Side-chain changes in a minibinder for microsporidian AC19

The site on AC19, a subunit of DNA-directed RNA polymerases I and III from Microsporidia, poses a problem of mixed chemistry. Its helices display aliphatic and aromatic side chains among glutamates and lysines, so a binder has to cover greasy surface while accommodating charges that are costly to take out of water.

The target sequence is: MKGEDRIRILNTQTIQVEKEDHTIMNPLRWCISKNFYGENVELVGYTIPHPSDDASNLTIQFSNESSQTPPNLFKKMMEGLECMEAIGRKMESEIEKFEGKFNK

The starting binder, with 92 residues and three helices at the interface, is: SSPLAKVAKRLVDIFVLLYKNVLAKVKEDNPDLSDEEQEEIAKEIMEEIIEQIAEAIVEQLMQKGDYDKQDAFNFVYGFLTAMYNKALKIIN

Co-folded model of the target and the binder:
């Protein structure tokens, strides 16, 4: 998958995402924190430990400790990306309503 | 690139188009104003549009779950504004 080329699982709680900053990481964190579906999340956050390195660390702690595994970590990140994509499509749709008002 | 990066790019592109159309309408309605004055009006209109879009999306989110309305608005408005600011950088 295209996202996997820039993703490295650092441990059972943390994914490193290269070439992303607050623009992508904050919406992803928000979607994961709302936990629209899938395994319940207790805590989610991200850091940019070395701004010059252009990478972000996403940390996810599941409510169920037995679910705290690398596959579930990756799955939850993908669920968050799907959620933000769905919201983004809604944003596009709403913006397009105004485009018609101003287009000749 | 990631799915979210693709969505962000599309939003930026749509904001570029929308801003250009808003500015064109402002120039048509206010031909005697300076470029700076016309751009300021266009930016004010864009800010109002972004707020209305954020409200509409938040209302839809409230129908699907039990969310803090202000938290959802701050998120949606902030993200839309960030994409709009990226669009302004492309235009300028």
């Amino acid at each position: 998958m295209k996202g996997e080329d820039r993703i490295r699982i650092l441990n059972t709680q943390t994914i490193q995402v290269e070439k992303e900053d607050h623009t992508i990481m904050n919406p992803l964190r928000w979607c994961i924190s709302k936990n629209f579906y899938g395994e319940n999340v207790e805590l989610v956050g991200y850091t940019i430990p070395h701004p010059s390195d252009d990478a972000s660390n996403l940390t996810i702690q599941f409510s169920n400790e037995s679910s705290q595994t690398p596959p579930n970590l990756f799955k939850k990140m993908m669920e968050g990306l799907e959620c933000m994509e769905a919201i983004g499509r809604k944003m596009e749709s709403e913006i397009e309503k105004f485009e018609g008002k101003f287009n000749k | 690139s990631s799915p979210l990066a693709k969505v962000a790019k599309r939003l930026v592109d749509i904001f570029v188009l929308l801003y250009k159309n808003v500015l064109a309408k402002v120039k048509e309605d206010n031909p005697d104003l300076s470029d700076e004055e016309q751009e300021e009006i266009a930016k004010e209109i864009m800010e109002e549009i972004i707020e209305q879009i954020a409200e509409a999306i938040v209302e839809q989110l409230m129908q699907k779950g039990d969310y803090d309305k202000q938290d959802a608005f701050n998120f949606v408005y902030g993200f839309l504004t960030a994409m709009y600011n990226k669009a302004l950088k492309i235009i300028n």

All structures and binding outcomes here come from computational prediction, and none is measured. Each mutant is compared with the parent, meaning the best design up to that point.

1. V7L lengthens a side chain in binder helix 1 that rests on target Glu85 and Gly88. The mutant is expected to be a stronger binder and becomes the parent. Leucine touches the same residues, and probably fills the space over the glycine more fully. Elsewhere, binder Asn21 gains a hydrogen bond to target Glu99, while binder Arg10 stops packing against target Glu92 and approaches the like-charged Arg89.

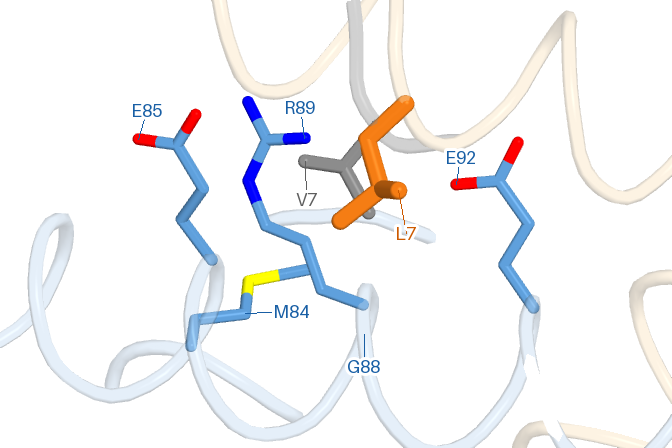
V7L is shown with target Glu85, Gly88 and Glu92, with the old side chain gray, the new one orange and target residues blue. Throughout, dashed lines are the polar contacts of just the one model drawn; only those that persist from model to model count as bonds in the text.

2. Y67R and F75R replace two binder aromatics: loop residue Tyr67, which touches target Phe36, and Tyr67's helix 3 neighbor Phe75, which lies against target Pro27 and Trp30. The result is a large predicted loss. The binder can no longer be placed reliably on the target. Charged groups probably suit this nonpolar patch poorly, though the pair does not reveal each change's share.

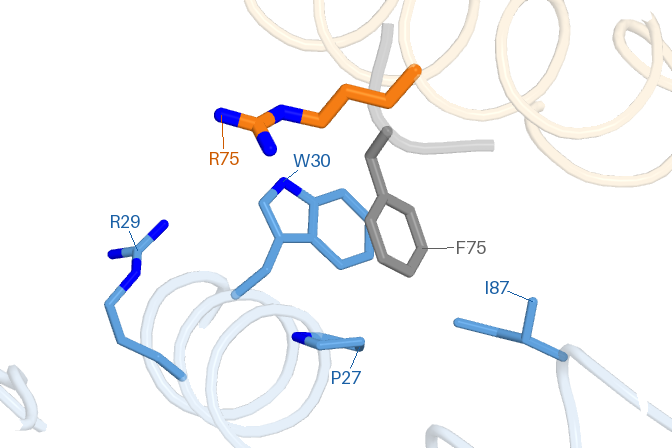
F75R is shown with target Pro27, Arg29, Trp30 and Ile87.

3. I57V and K64E both fall in binder helix 2, where Ile57 touches target Met91 and Lys64 has no steady partner. Predicted binding is improved, and both changes are carried forward. Val57 meets target Lys90, Met91 and Glu94, and Glu64 forms a salt bridge with Lys90. Binder Ala56, Leu61 and Tyr67 also gain contacts. The new charge pair and the smaller side chain may together let the helix settle closer.

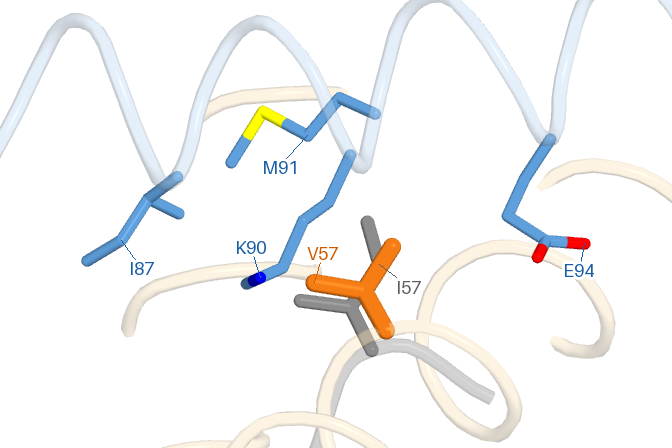
I57V is shown with target Ile87, Lys90, Met91 and Glu94.

4. I53Q puts an amide in binder helix 2, where isoleucine sits against target Glu94, Ile95 and Phe98. The calculation disfavors it. Glutamine keeps Ile95 and Phe98 but loses Glu94, and binder Ile49 and Gln52 lose contact with target Phe102 and Phe98, respectively. A polar group likely fits this hydrophobic cluster poorly and loosens its neighbors.

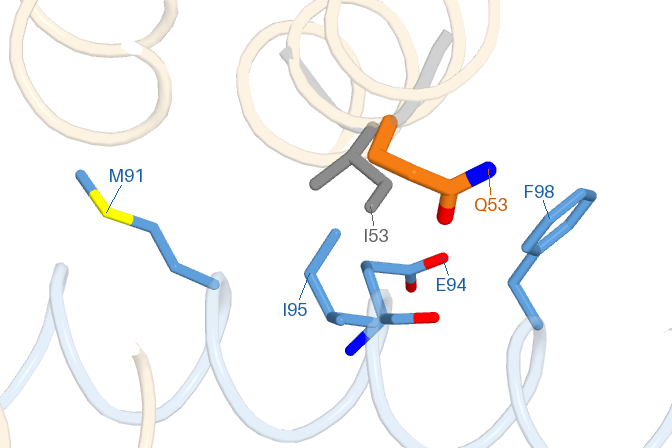
I53Q is shown with target Glu94, Ile95 and Phe98.

5. N21Y and L80G alter binder helices 1 and 3. Asn21 hydrogen-bonds to target Glu99 and touches Phe102, while Leu80 covers target Met91. This mutant is expected to be a weaker binder. Tyrosine contacts target Glu99, Phe102 and Asn103, with its hydrogen bond going to Asn103, but glycine hardly reaches Met91. Lost packing and a more flexible helix could explain the result, although neither change is tested alone.

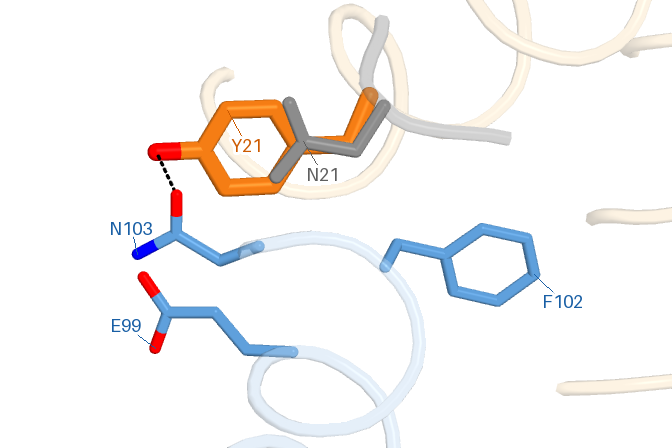
N21Y is shown with target Glu99, Phe102 and Asn103.

6. Y67F removes the hydroxyl from the binder ring that touches target Trp30 and Phe36. With it, D71E lengthens a helix 3 aspartate that hydrogen-bonds to target Trp30 and pairs with Lys34. Predicted binding is reduced. Phe67 now lies against Trp30 and Lys34, and Glu71 keeps the salt bridge without the hydrogen bond. The longer acid may fit its partners less well, but the ring could also contribute.

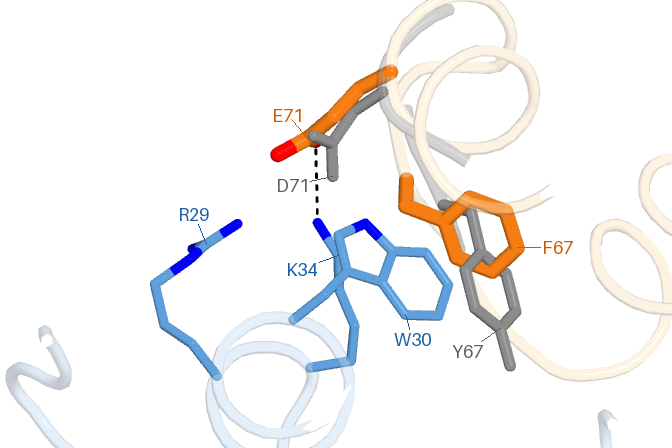
Y67F and D71E are shown with target Trp30 and Lys34, with the old binder laid onto the new pose.

7. N21L is combined with Y67F, changing the binder amide that meets target Glu99 and Phe102 and the ring beside target Trp30 and Phe36. Predicted binding is essentially unchanged, so the parent stays. Leu21 touches target Glu99 and Asn103, and Phe67 keeps Phe36. Unless the changes offset each other, neither the amide nor the hydroxyl matters much, which casts suspicion on D71E in the previous mutant.

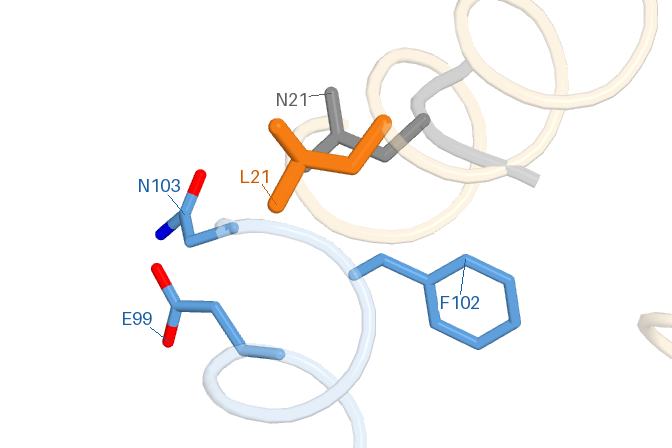
N21L is shown with target Glu99, Phe102 and Asn103.

8. L18Y enlarges a binder helix 1 leucine that lies against target Phe98 and Glu99. This brings a predicted loss. Tyrosine keeps those partners and adds Phe102, but binder Leu11, Ile14 and Leu17 lose their respective contacts with target Met91, Glu92 and Glu99. The bulky ring seems to gain local contact at the expense of packing along the helix.

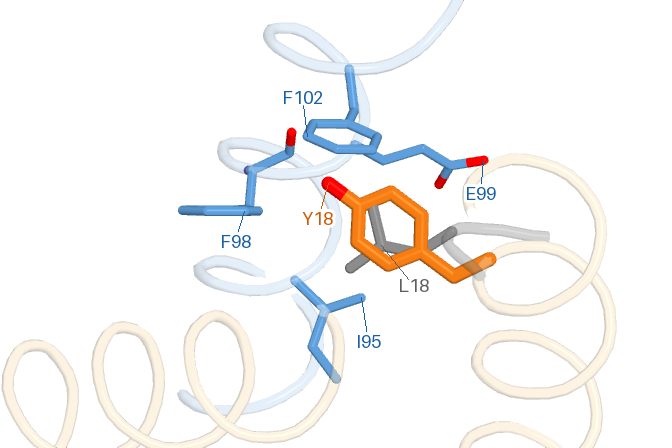
L18Y is shown with target Phe98, Glu99 and Phe102.

9. L17N makes the adjacent binder leucine, which leans on target Glu99, polar. The calculation shows no clear preference, and the parent is retained. Asparagine only grazes Glu99, while binder Leu7 picks up target Glu92. The original contact is probably peripheral and worth little.

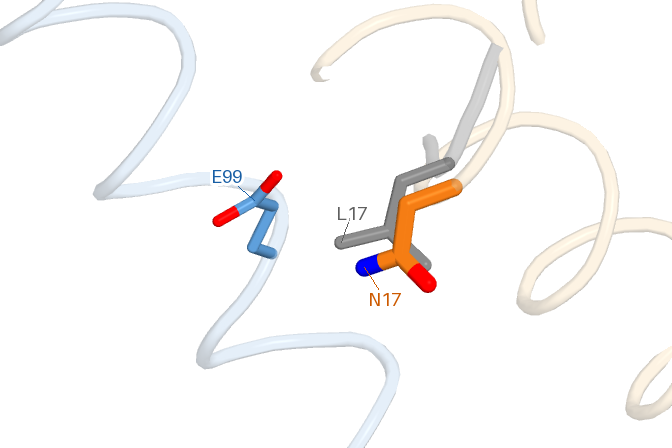
L17N is shown with target Glu99.

10. R10F and F79M replace the binder helix 1 arginine that pairs with target Glu92 and the helix 3 ring nestled among target Pro27, Met84 and Met91. The mutant is strongly disfavored by the calculation. No dependable arrangement of the complex emerges, so there are no new contacts to interpret. The cause could be the missing charge, the exchange of a rigid ring for a flexible chain, or both.

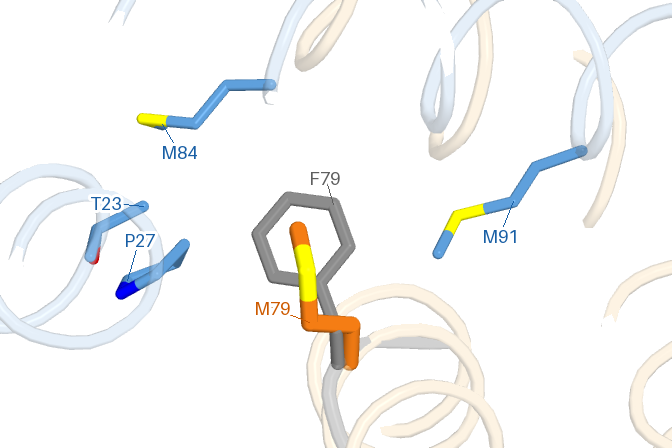
F79M is shown with target Pro27, Met84 and Met91.

11. P3K and L11Y lie in binder helix 1, where Pro3 just brushes target Glu85 and Leu11 rests on target Met91 and Glu92. A weaker binder is expected. Lys3 is similarly detached, while Tyr11 trades the leucine's partners for target Gly88, hydrogen-bonding to its backbone. Binder Leu7, Leu17 and Phe79 all lose contacts. An oversized ring is a plausible cause, though the lysine cannot be excluded.

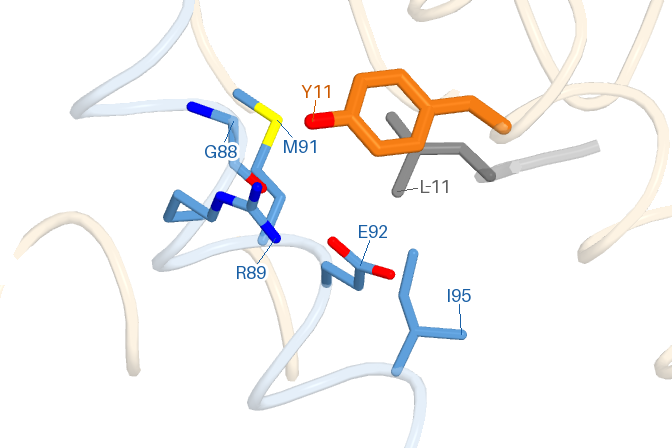
L11Y is shown with target Gly88, Met91 and Glu92.

12. D71E is paired with K86T in binder helix 3. Asp71 engages target Trp30 and Lys34, and Lys86 both touches and hydrogen-bonds to target Thr23. Predicted binding is sharply reduced. Glu71 keeps the aspartate's interactions this time, but Thr86 has no steady partner and binder Phe79 loses target Met84. Releasing this end of the helix may add to any cost of the longer acid.

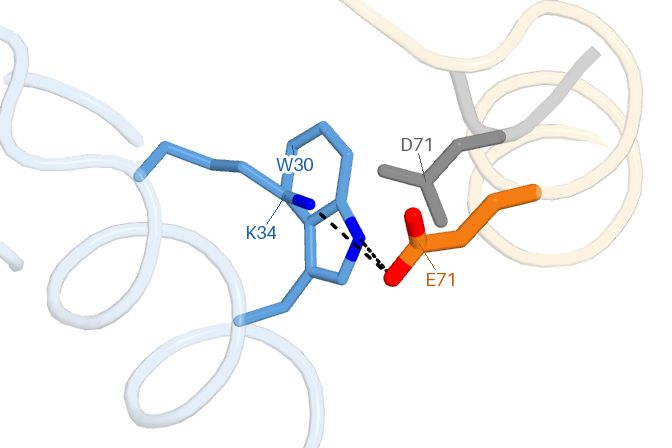
D71E is shown with target Trp30 and Lys34.

13. D71L alone swaps the binder carboxylate that links target Trp30 and Lys34 for a similarly shaped hydrocarbon. The predicted loss is large, and the binder's placement becomes uncertain. Leucine can neither accept the indole's hydrogen bond nor balance the lysine's charge, which suggests that these polar interactions anchor helix 3.

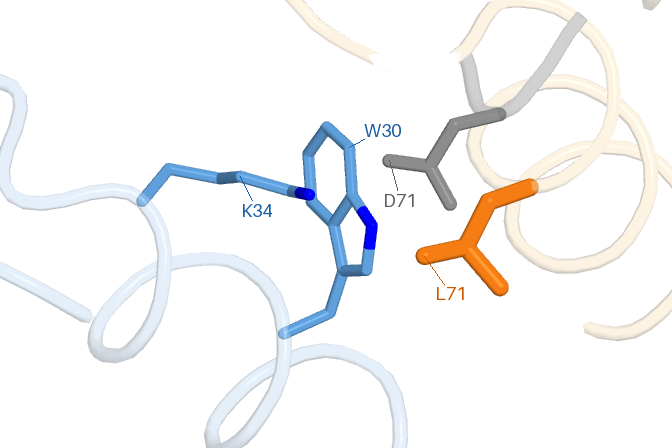
D71L is shown with target Trp30 and Lys34.

14. R10E reverses the binder charge that pairs with target Glu92. Predicted binding stays about level, and the change is not kept. Glu10 forms a salt bridge with target Arg89 while sitting near the like-charged Glu92. With both signs available on the target here, either charge can apparently find a partner.

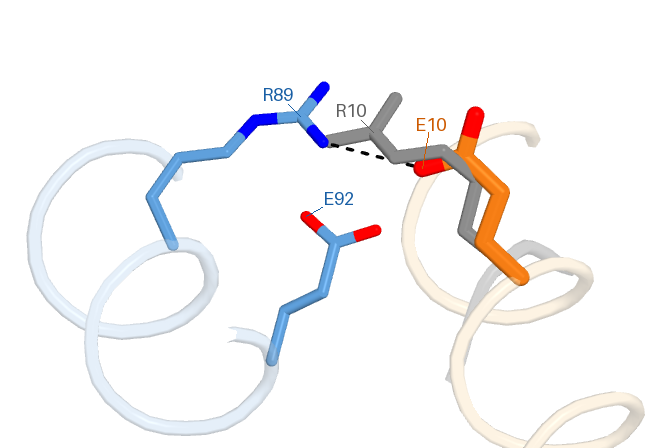
R10E is shown with target Arg89 and Glu92.

15. Y67Q replaces the binder loop's ring, which rests on target Trp30 and Phe36, with an amide. The mutant is expected to bind about as well as the parent, which stays. Gln67 makes no lasting contact and helix 2 loses some interactions, but binder Asp66 gains a salt bridge with target Lys34, perhaps in compensation. The ring looks dispensable, making F75R the likelier, though unproven, problem in mutant 2.

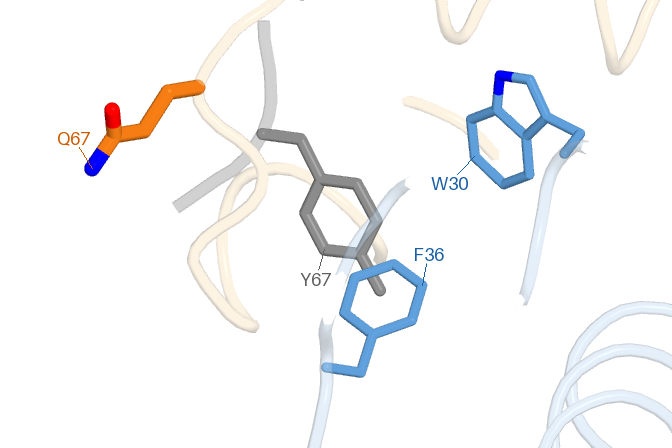
Y67Q is shown with target Trp30 and Phe36.

16. I14H places an imidazole in binder helix 1, where isoleucine touches target Glu92 and Ile95. The change gives a predicted gain and is kept. Histidine preserves those contacts, extends to target Glu96 and Glu99, and hydrogen-bonds to Glu92 and Glu99, while binder Leu17 loses Glu99. A polar ring probably suits this spot because it can cover the target's isoleucine and also satisfy the surrounding acids.

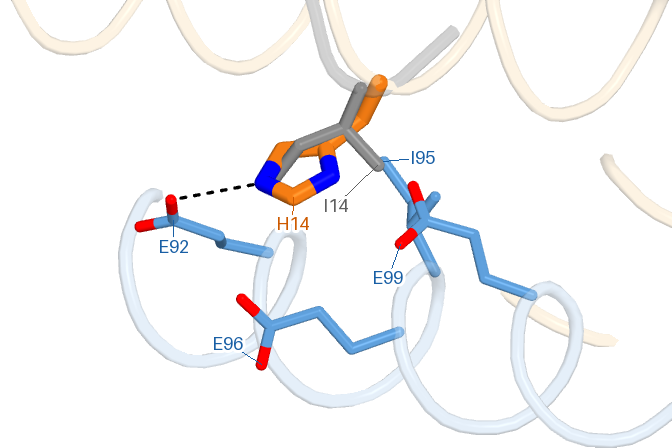
I14H is shown with target Glu92, Ile95, Glu96 and Glu99.

The best design of the series carries V7L, I14H, I57V and K64E. It is expected to be a much stronger binder than the start, and its interface is predicted with confidence.

Its sequence is: SSPLAKLAKRLVDHFVLLYKNVLAKVKEDNPDLSDEEQEEIAKEIMEEIIEQIAEAVVEQLMQEGDYDKQDAFNFVYGFLTAMYNKALKIIN

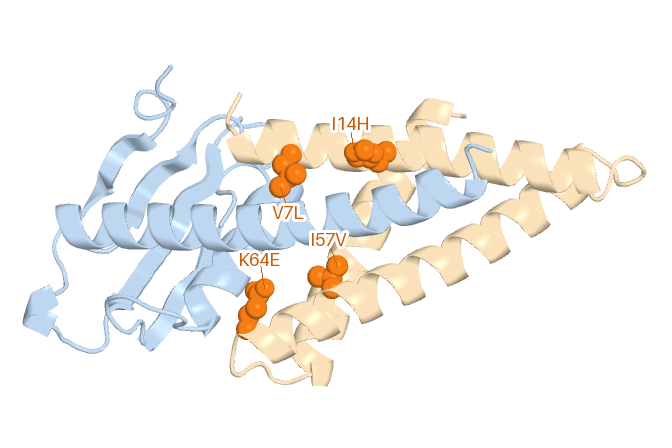
The whole final complex is shown with the target pale blue, the binder pale orange and the side chains that differ from the start as orange spheres.

For this target, the predictions favor a closely fitted hydrophobic core with matched polar groups around it. On the binder, that means leucines at 7, 11 and 18 and isoleucine at 53 along the target helix from Glu85 to Glu99. Binder Phe75, Phe79 and Leu80 cover the patch formed by target Pro27, Trp30, Met84 and Met91, and binder Lys86 reaches target Thr23. These seem worth keeping, though the evidence comes only from paired changes.

Among polar groups, the calculation favors binder Asp71 against target Trp30 and Lys34, His14 among the target's glutamates, and Glu64, together with Val57, near target Lys90. Binder positions 17 and 67, and probably 21, allow some variety, and position 10 accepts either charge. The predictions argue against a hydrocarbon at 71, an amide at 53 and tyrosine at 18. With less certainty, they also discourage tyrosine at 11, glutamate at 71, arginine at 75 and glycine at 80.